Target, a (2Fe-2S) ferredoxin domain-containing protein from Rhodopseudomonas: MLICGKCLSKIDGGKKLKQALKAELKRAAAARGGKRPKLVTTSCLGICPKRAVVTASAGTLAWGEYVLVEDRAAANSASKLLDA

Starting binder, a nanobody numbered sequentially along its chain: EVQLQASGGGLVQAGGSLRLSCAASGRTSSYGTMAWFRQAPGKEREFVTAIRWYDDSTSYTDSVKGRFTISRDNAKNTVYLEMNSLKPEDTAVYYCATSDRYYYRNPYNEGRYDYWGQGTQVTVSS

The two are predicted to dock like this:
């Protein structure tokens, strides 16, 4: 899974948001019988939101989608990344 | 939870114009995508147009390019579809839909949209 490094450094609380997303991915993957997928930090994906972090999975990329993770939305974002 | 209300449909003669509205209420994403789909009688529902909240970028199906314009009101959670030069082939129930996802390509798969309005009927007579 990909997470934009530039987005993480720009937003307030980006480290906490990343940790919350990791925790939600672990829980959601375990509920599906798997292990938490590895989050790989990547360069800019072509959009730079002010209050969200750009993320993607292999499944979301196949659909031409990014998941923009806003504060307090980590659980919903984890499901979208896993179920794509 | 998002609720969508589509409105503005009606009966119009060929060559006429209509403006559809889609008002969103509840928890909306500042980074999502809003789209219009339509379903003609006896046909599968098809993509018409989409707008991305982040940058106002738009996509249109080929049959409506140059005739339809999607826009939004920045002060309201409302998306508009201006339909000009209407043809009998545009007769359908028009649905608005929304997704929390940003579509950098391929915004046209209905199964990827999380919330749907009830639709508004557009009828174009010859």
């Amino acid at each position: 899974m990909l997470i934009c490094g530039k987005c993480l450094s720009k937003i307030d609380g980006g480290k906490k948001l990343k940790q919350a997303l990791k925790a939600e991915l672990k829980r959601a993957a375990a509920a599906r019988g798997g292990k938490r997928p590895k989050l790989v930090t990547t360069s800019c994906l072509g959009i730079c939101p002010k209050r969200a972090v750009v993320t993607a999975s292999a499944g979301t990329l196949a659909w031409g989608e990014y998941v923009l993770v806003e504060d307090r939305a980590a659980a919903n974002s984890a499901s979208k990344l896993l179920d794509a | 939870e998002v609720q969508l209300q589509a409105s503005g449909g009606g009966l119009v003669q060929a060559g006429g114009s209509l403006r559809l509205s889609c008002a969103a209420s509840g928890r909306t994403s500042s980074y999502g995508t809003m789209a219009w789909f339509r379903q003609a009688p006896g046909k599968e529902r098809e993509f018409v147009t989409a707008i991305r909240w982040y940058d106002d970028s738009t996509s249109y199906t080929d049959s409506v390019k140059g005739r339809f314009t999607i826009s939004r009101d920045n002060a309201k959670n409302t998306v508009y579809l201006e339909m000009n030069s209407l043809k009998p082939e545009d007769t359908a129930v028009y649905y608005c839909a929304t997704s929390d996802r940003y579509y950098y390509r391929n915004p046209y798969n209905e199964g990827r949209y999380d919330y749907w309005g009830q639709g508004t009927q557009v009828t174009v007579s010859s």

The site spans the target's loop from Ile47 to Ala52, its strand from Glu65 to Leu68, nearby Gly64 and Glu70, and the helical residues Trp63, Asn76 and Lys80. All structures and outcomes here are computed predictions of the interface, not measurements. Each step mutates the baseline, the best binder so far.

Q: Binder Asp100 touches target Asn76 and Lys80, Arg101 pairs with Glu65, and Tyr104 and Arg105 hydrogen-bond to the Leu61 and Gly64 backbones. Is D100E/R101H/Y104K/R105V predicted to bind worse than the starting design?

A: No, better, and it becomes the baseline. Glu100 only grazes target Lys80, but His101 hydrogen-bonds to Leu68 and Glu70, Lys104 forms a salt bridge with Glu65, and Val105 meets Tyr66. The binder's CDR3 loop apparently reseats along the strand, though no single mutation can be credited.

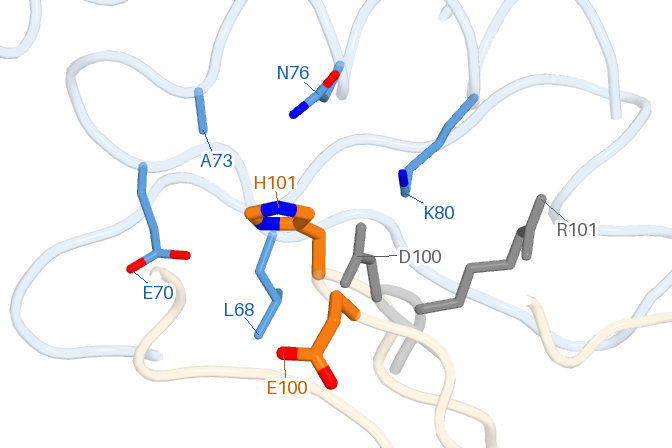
R101H and D100E near target Leu68, Glu70 and Lys80, with the old binder laid onto the new pose, old side chains gray, new ones orange and target residues blue. Throughout, dashed lines are the polar contacts of just the one model drawn; the description keeps to bonds found in a majority of the models.

Q: Binder Ser29 hydrogen-bonds to target Glu70, and Tyr54 rests against Ile47, Cys48 and Pro49. Does S29R/Y54R retain, exceed or fall short of the baseline's predicted binding?

A: It falls far short, with no reliable placement on the target. Arginine may suit that largely nonpolar patch poorly, but either mutation could be responsible.

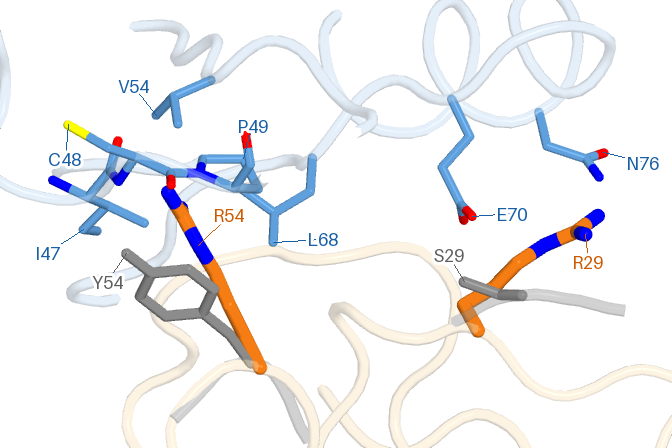
Y54R and S29R laid onto the earlier pose, near target Ile47, Pro49 and Glu70.

Q: Binder Tyr31 touches target Pro49, Ala52, Leu68, Glu70 and the Arg51 backbone, while Asn106 bonds backbone to backbone with Gly64. Would Y31N/N106G be a predicted gain or loss?

A: A large loss, leaving the binding mode uncertain. Removing a ring and loosening a backbone could both hurt.

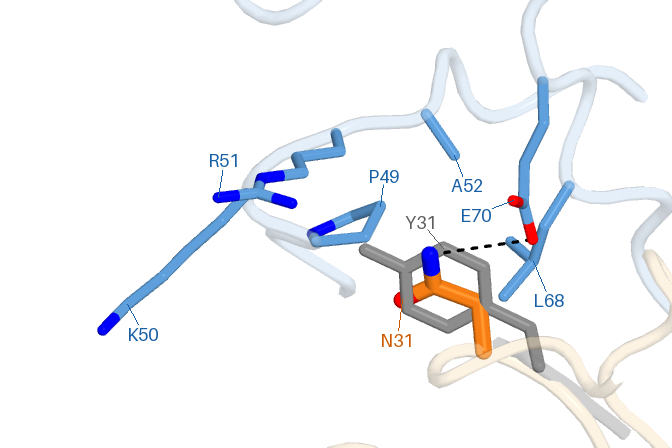
Y31N among target Pro49, Arg51, Leu68 and Glu70.

Q: Binder Ser30 bonds through its backbone to target Glu70, and Trp53 makes no steady contact. What happens to predicted affinity with S30R/W53I?

A: It rises, giving a new baseline. Arg30 lies against target Arg51 despite their like charges, and binder Tyr31 gains contacts with Arg51 and Glu70. Ile53 makes no lasting contact. A snugger CDR1 loop may explain the gain, but the mutations are not tested apart.

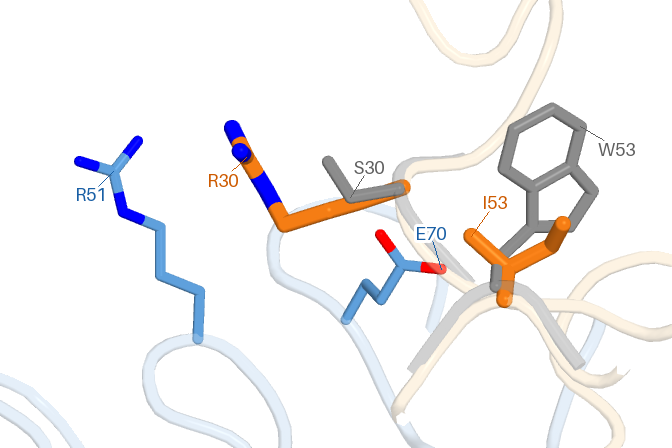
S30R and W53I, with target Arg51 and Glu70.

Q: Binder Lys104 forms a salt bridge with target Glu65. Is K104Y predicted to bind worse than the baseline?

A: Yes, much worse. Tyrosine still touches Glu65 but cannot pair with its charge, and binder Asn106 loses its backbone bond to target Gly64. The positive charge probably helps hold this loop in place.

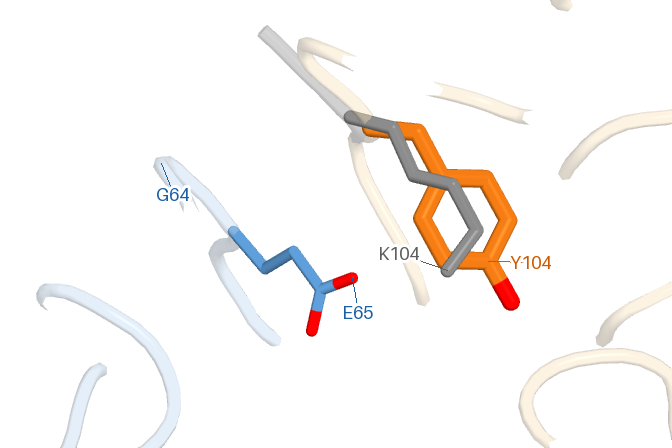
K104Y beside target Gly64 and Glu65.

Q: Binder Tyr31 now also hydrogen-bonds to the backbone of target Lys50, as well as Arg51. Does Y31H retain, exceed or fall short of the baseline's predicted binding?

A: It falls far short. Histidine keeps touching target Ala52, Leu68 and Glu70 but loses Pro49 and the hydrogen bonds. The smaller ring seems unable to reach the loop.

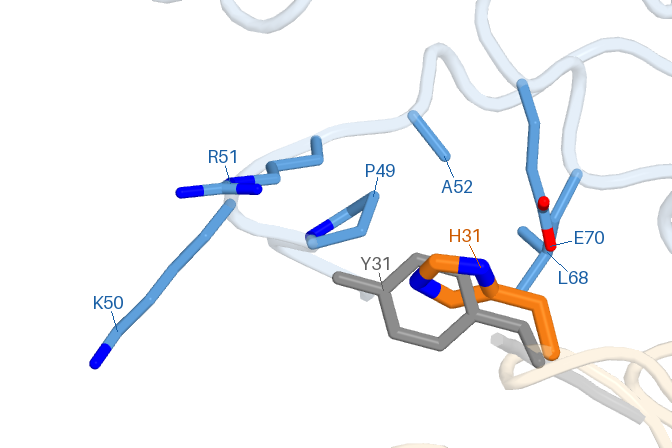
Y31H among target Pro49, Lys50, Arg51 and Leu68.

Q: Binder Asn106 sits against target Gly64, their backbones hydrogen-bonded. Would N106V be a predicted gain or loss?

A: A large loss, with no dependable model of the complex. Asparagine tolerates backbone turns that branched valine resists, which may matter here.

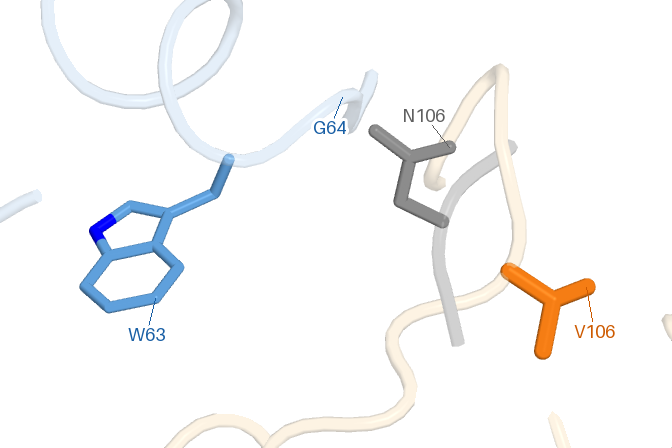
N106V laid onto the earlier pose, beside target Trp63 and Gly64.

Q: Binder Arg112 lies against target Trp63 and forms a salt bridge with Glu65. What happens to predicted affinity with R112L?

A: It falls sharply. Leucine touches both residues, but the salt bridge is gone, suggesting that nonpolar contact cannot replace the charge.

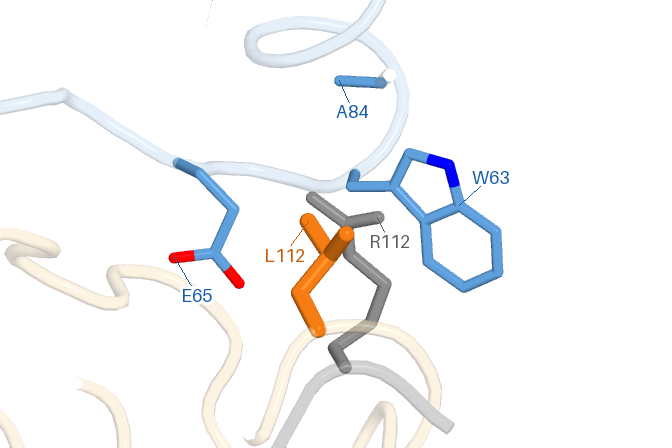
R112L near target Trp63 and Glu65.

Q: Binder Arg30 contacts target Arg51 and Glu70, and Asn109 touches Trp63. Is R30W/N109L predicted to bind worse than the baseline?

A: Yes, far worse. Both replacements keep those partners, and the like-charge pairing disappears, so the contacts do not explain the drop.

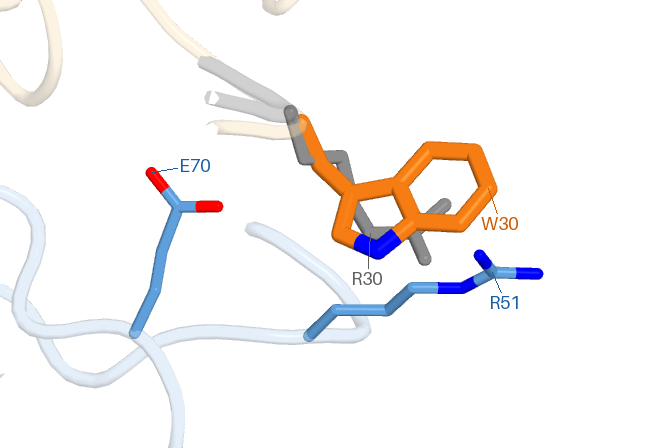
R30W beside target Arg51 and Glu70.

Q: Binder Tyr102 nestles against target Glu65, Val67 and Lys80. Does Y102I retain, exceed or fall short of the baseline's predicted binding?

A: It exceeds it and becomes the baseline. Isoleucine keeps the same partners, and binder Val105 settles against target Gly64. A compact aliphatic side chain may fit better beside Val67, though the contacts alone do not show why.

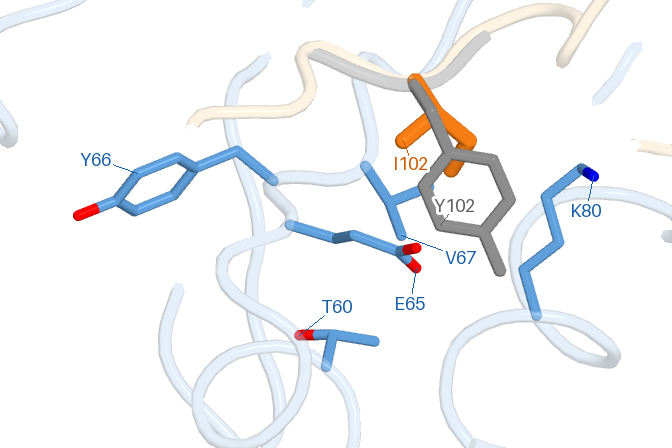
Y102I among target Glu65, Val67 and Lys80.

Q: Binder Tyr31 still links the target's loop at Pro49 to Leu68 and Glu70. Would Y31V be a predicted gain or loss?

A: A large loss. Valine reaches only target Leu68 and Glu70, and binder Arg30 loses its contacts too. Nonpolar character without length appears insufficient.

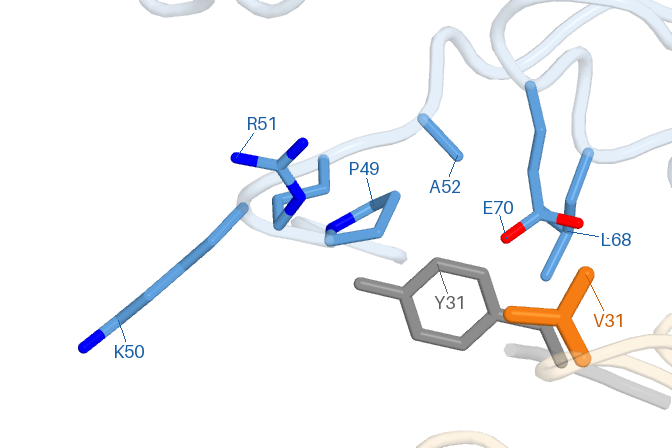
Y31V near target Pro49, Arg51, Leu68 and Glu70.

Q: Binder Tyr31 carries a hydroxyl and hydrogen-bonds to the target's Lys50 and Arg51 backbones. What happens to predicted affinity with Y31T?

A: It drops steeply. Threonine hydrogen-bonds to target Glu70 but, like valine, misses the whole stretch from Pro49 to Ala52. The hydroxyl probably needs the ring to position it.

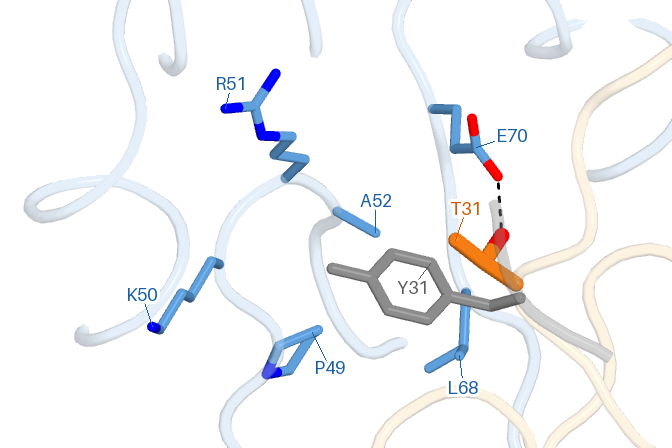
Y31T near target Lys50, Arg51, Leu68 and Glu70.

Q: Binder Tyr54 covers target Ile47 to Pro49, Ile102 meets Val67, Tyr103 touches Ile47, Tyr66 and Leu68, and Arg112 pairs with Glu65. Is Y54R/I102Y/Y103R/R112K predicted to bind worse than the baseline?

A: Yes, far worse, and no trustworthy complex emerges. The variant reverses an earlier gain and puts charges on nonpolar surfaces, but the blame cannot be divided.

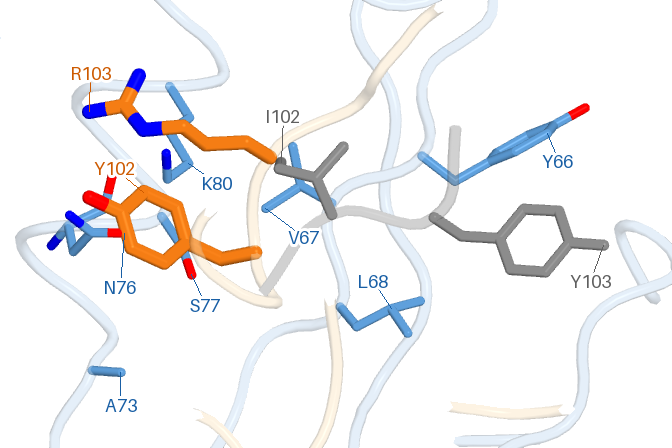
I102Y and Y103R laid onto the earlier pose, near target Tyr66, Val67 and Leu68.

Q: Binder Arg112 still spans target Trp63 and Glu65. Does R112N retain, exceed or fall short of the baseline's predicted binding?

A: It falls far short. Asparagine hydrogen-bonds to Glu65 but loses both the salt bridge and Trp63. As with leucine, the missing charge is a likely cause.

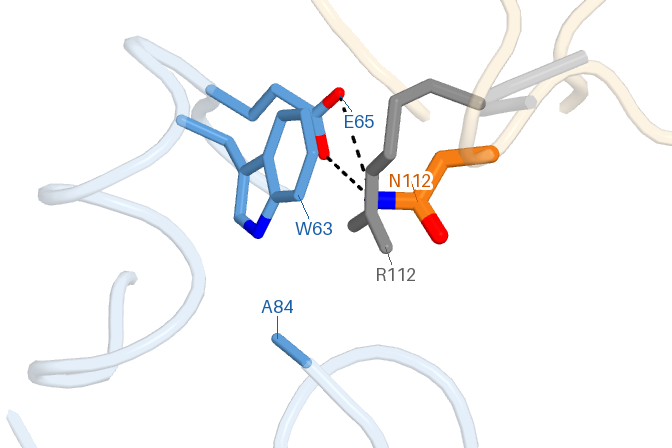
R112N near target Trp63 and Glu65.

Q: Binder Asn106 keeps its backbone bond to target Gly64. Would N106W be a predicted gain or loss?

A: A large loss, and the binder cannot be placed with confidence. With valine also doing badly, this position may need asparagine's small polar side chain or its backbone preferences.

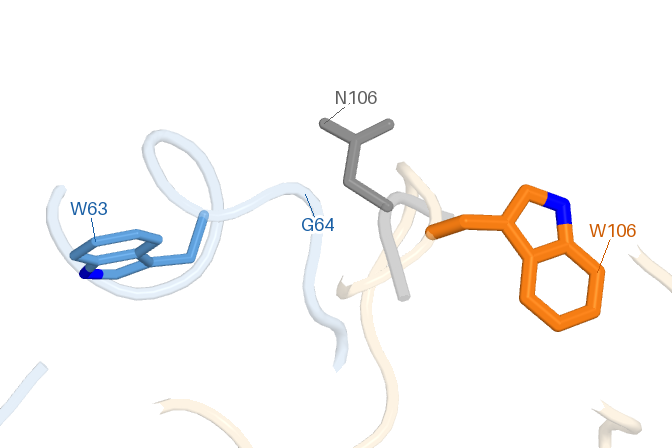
N106W laid onto the earlier pose, beside target Trp63 and Gly64.

Q: Binder Tyr31 grips the target's loop, Glu100 brushes Lys80, Tyr103 touches Ile47, Tyr66 and Leu68, and Asn109 meets Trp63. What happens to predicted affinity with Y31W/E100W/Y103F/N109L?

A: It falls sharply. Trp31 reaches target Pro49 but loses the hydrogen bonds, Phe103 loses Leu68, Trp100 makes only glancing contact, and Leu109 stays on Trp63. The lost bonds at position 31 echo earlier steps, though any of these mutations could contribute.

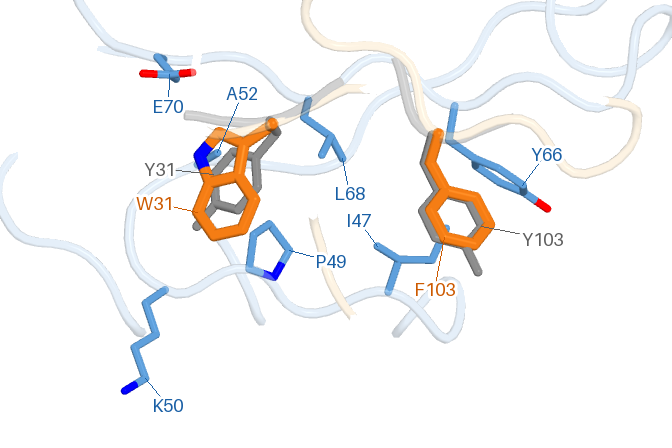
Y31W and Y103F among target Ile47, Pro49, Tyr66 and Leu68.

The best design carries S30R/W53I/D100E/R101H/Y102I/Y104K/R105V. It has a confidently modelled interface and is predicted to bind far better than the start.

Final sequence: EVQLQASGGGLVQAGGSLRLSCAASGRTSRYGTMAWFRQAPGKEREFVTAIRIYDDSTSYTDSVKGRFTISRDNAKNTVYLEMNSLKPEDTAVYYCATSEHIYKVNPYNEGRYDYWGQGTQVTVSS

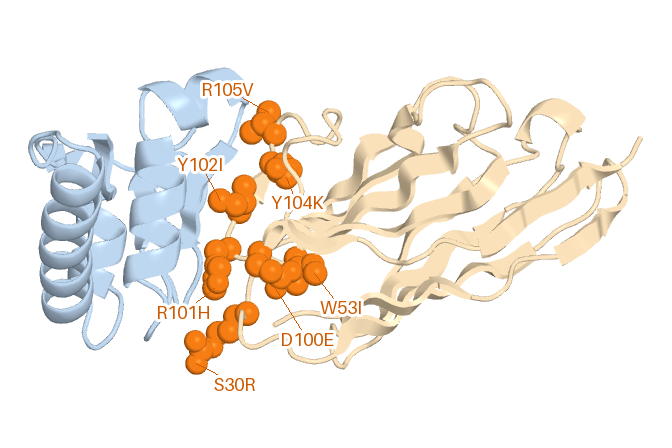
The final complex, with the target pale blue, the binder pale orange and side chains that differ from the start as orange spheres.

So what does this target want? The predictions favor tyrosine at binder position 31, long enough to cover target Pro49 and hydrogen-bond to the Lys50 and Arg51 backbones. They favor positive charges, binder Lys104 and Arg112, around target Glu65, along with isoleucine over tyrosine at 102 and asparagine at 106.

Binder His101, Tyr103, Val105 and Asn106 make backbone bonds along the target from Gly64 to Leu68, while binder Tyr54 covers the Ile47 patch and Asp114 pairs with target Lys80. The predictions argue against shortening residue 31, neutralizing 104 or 112, or placing branched or bulky side chains at 106. Arginine at 54 or 103 and leucine at 109 also look unfavorable, though they appear only alongside other mutations.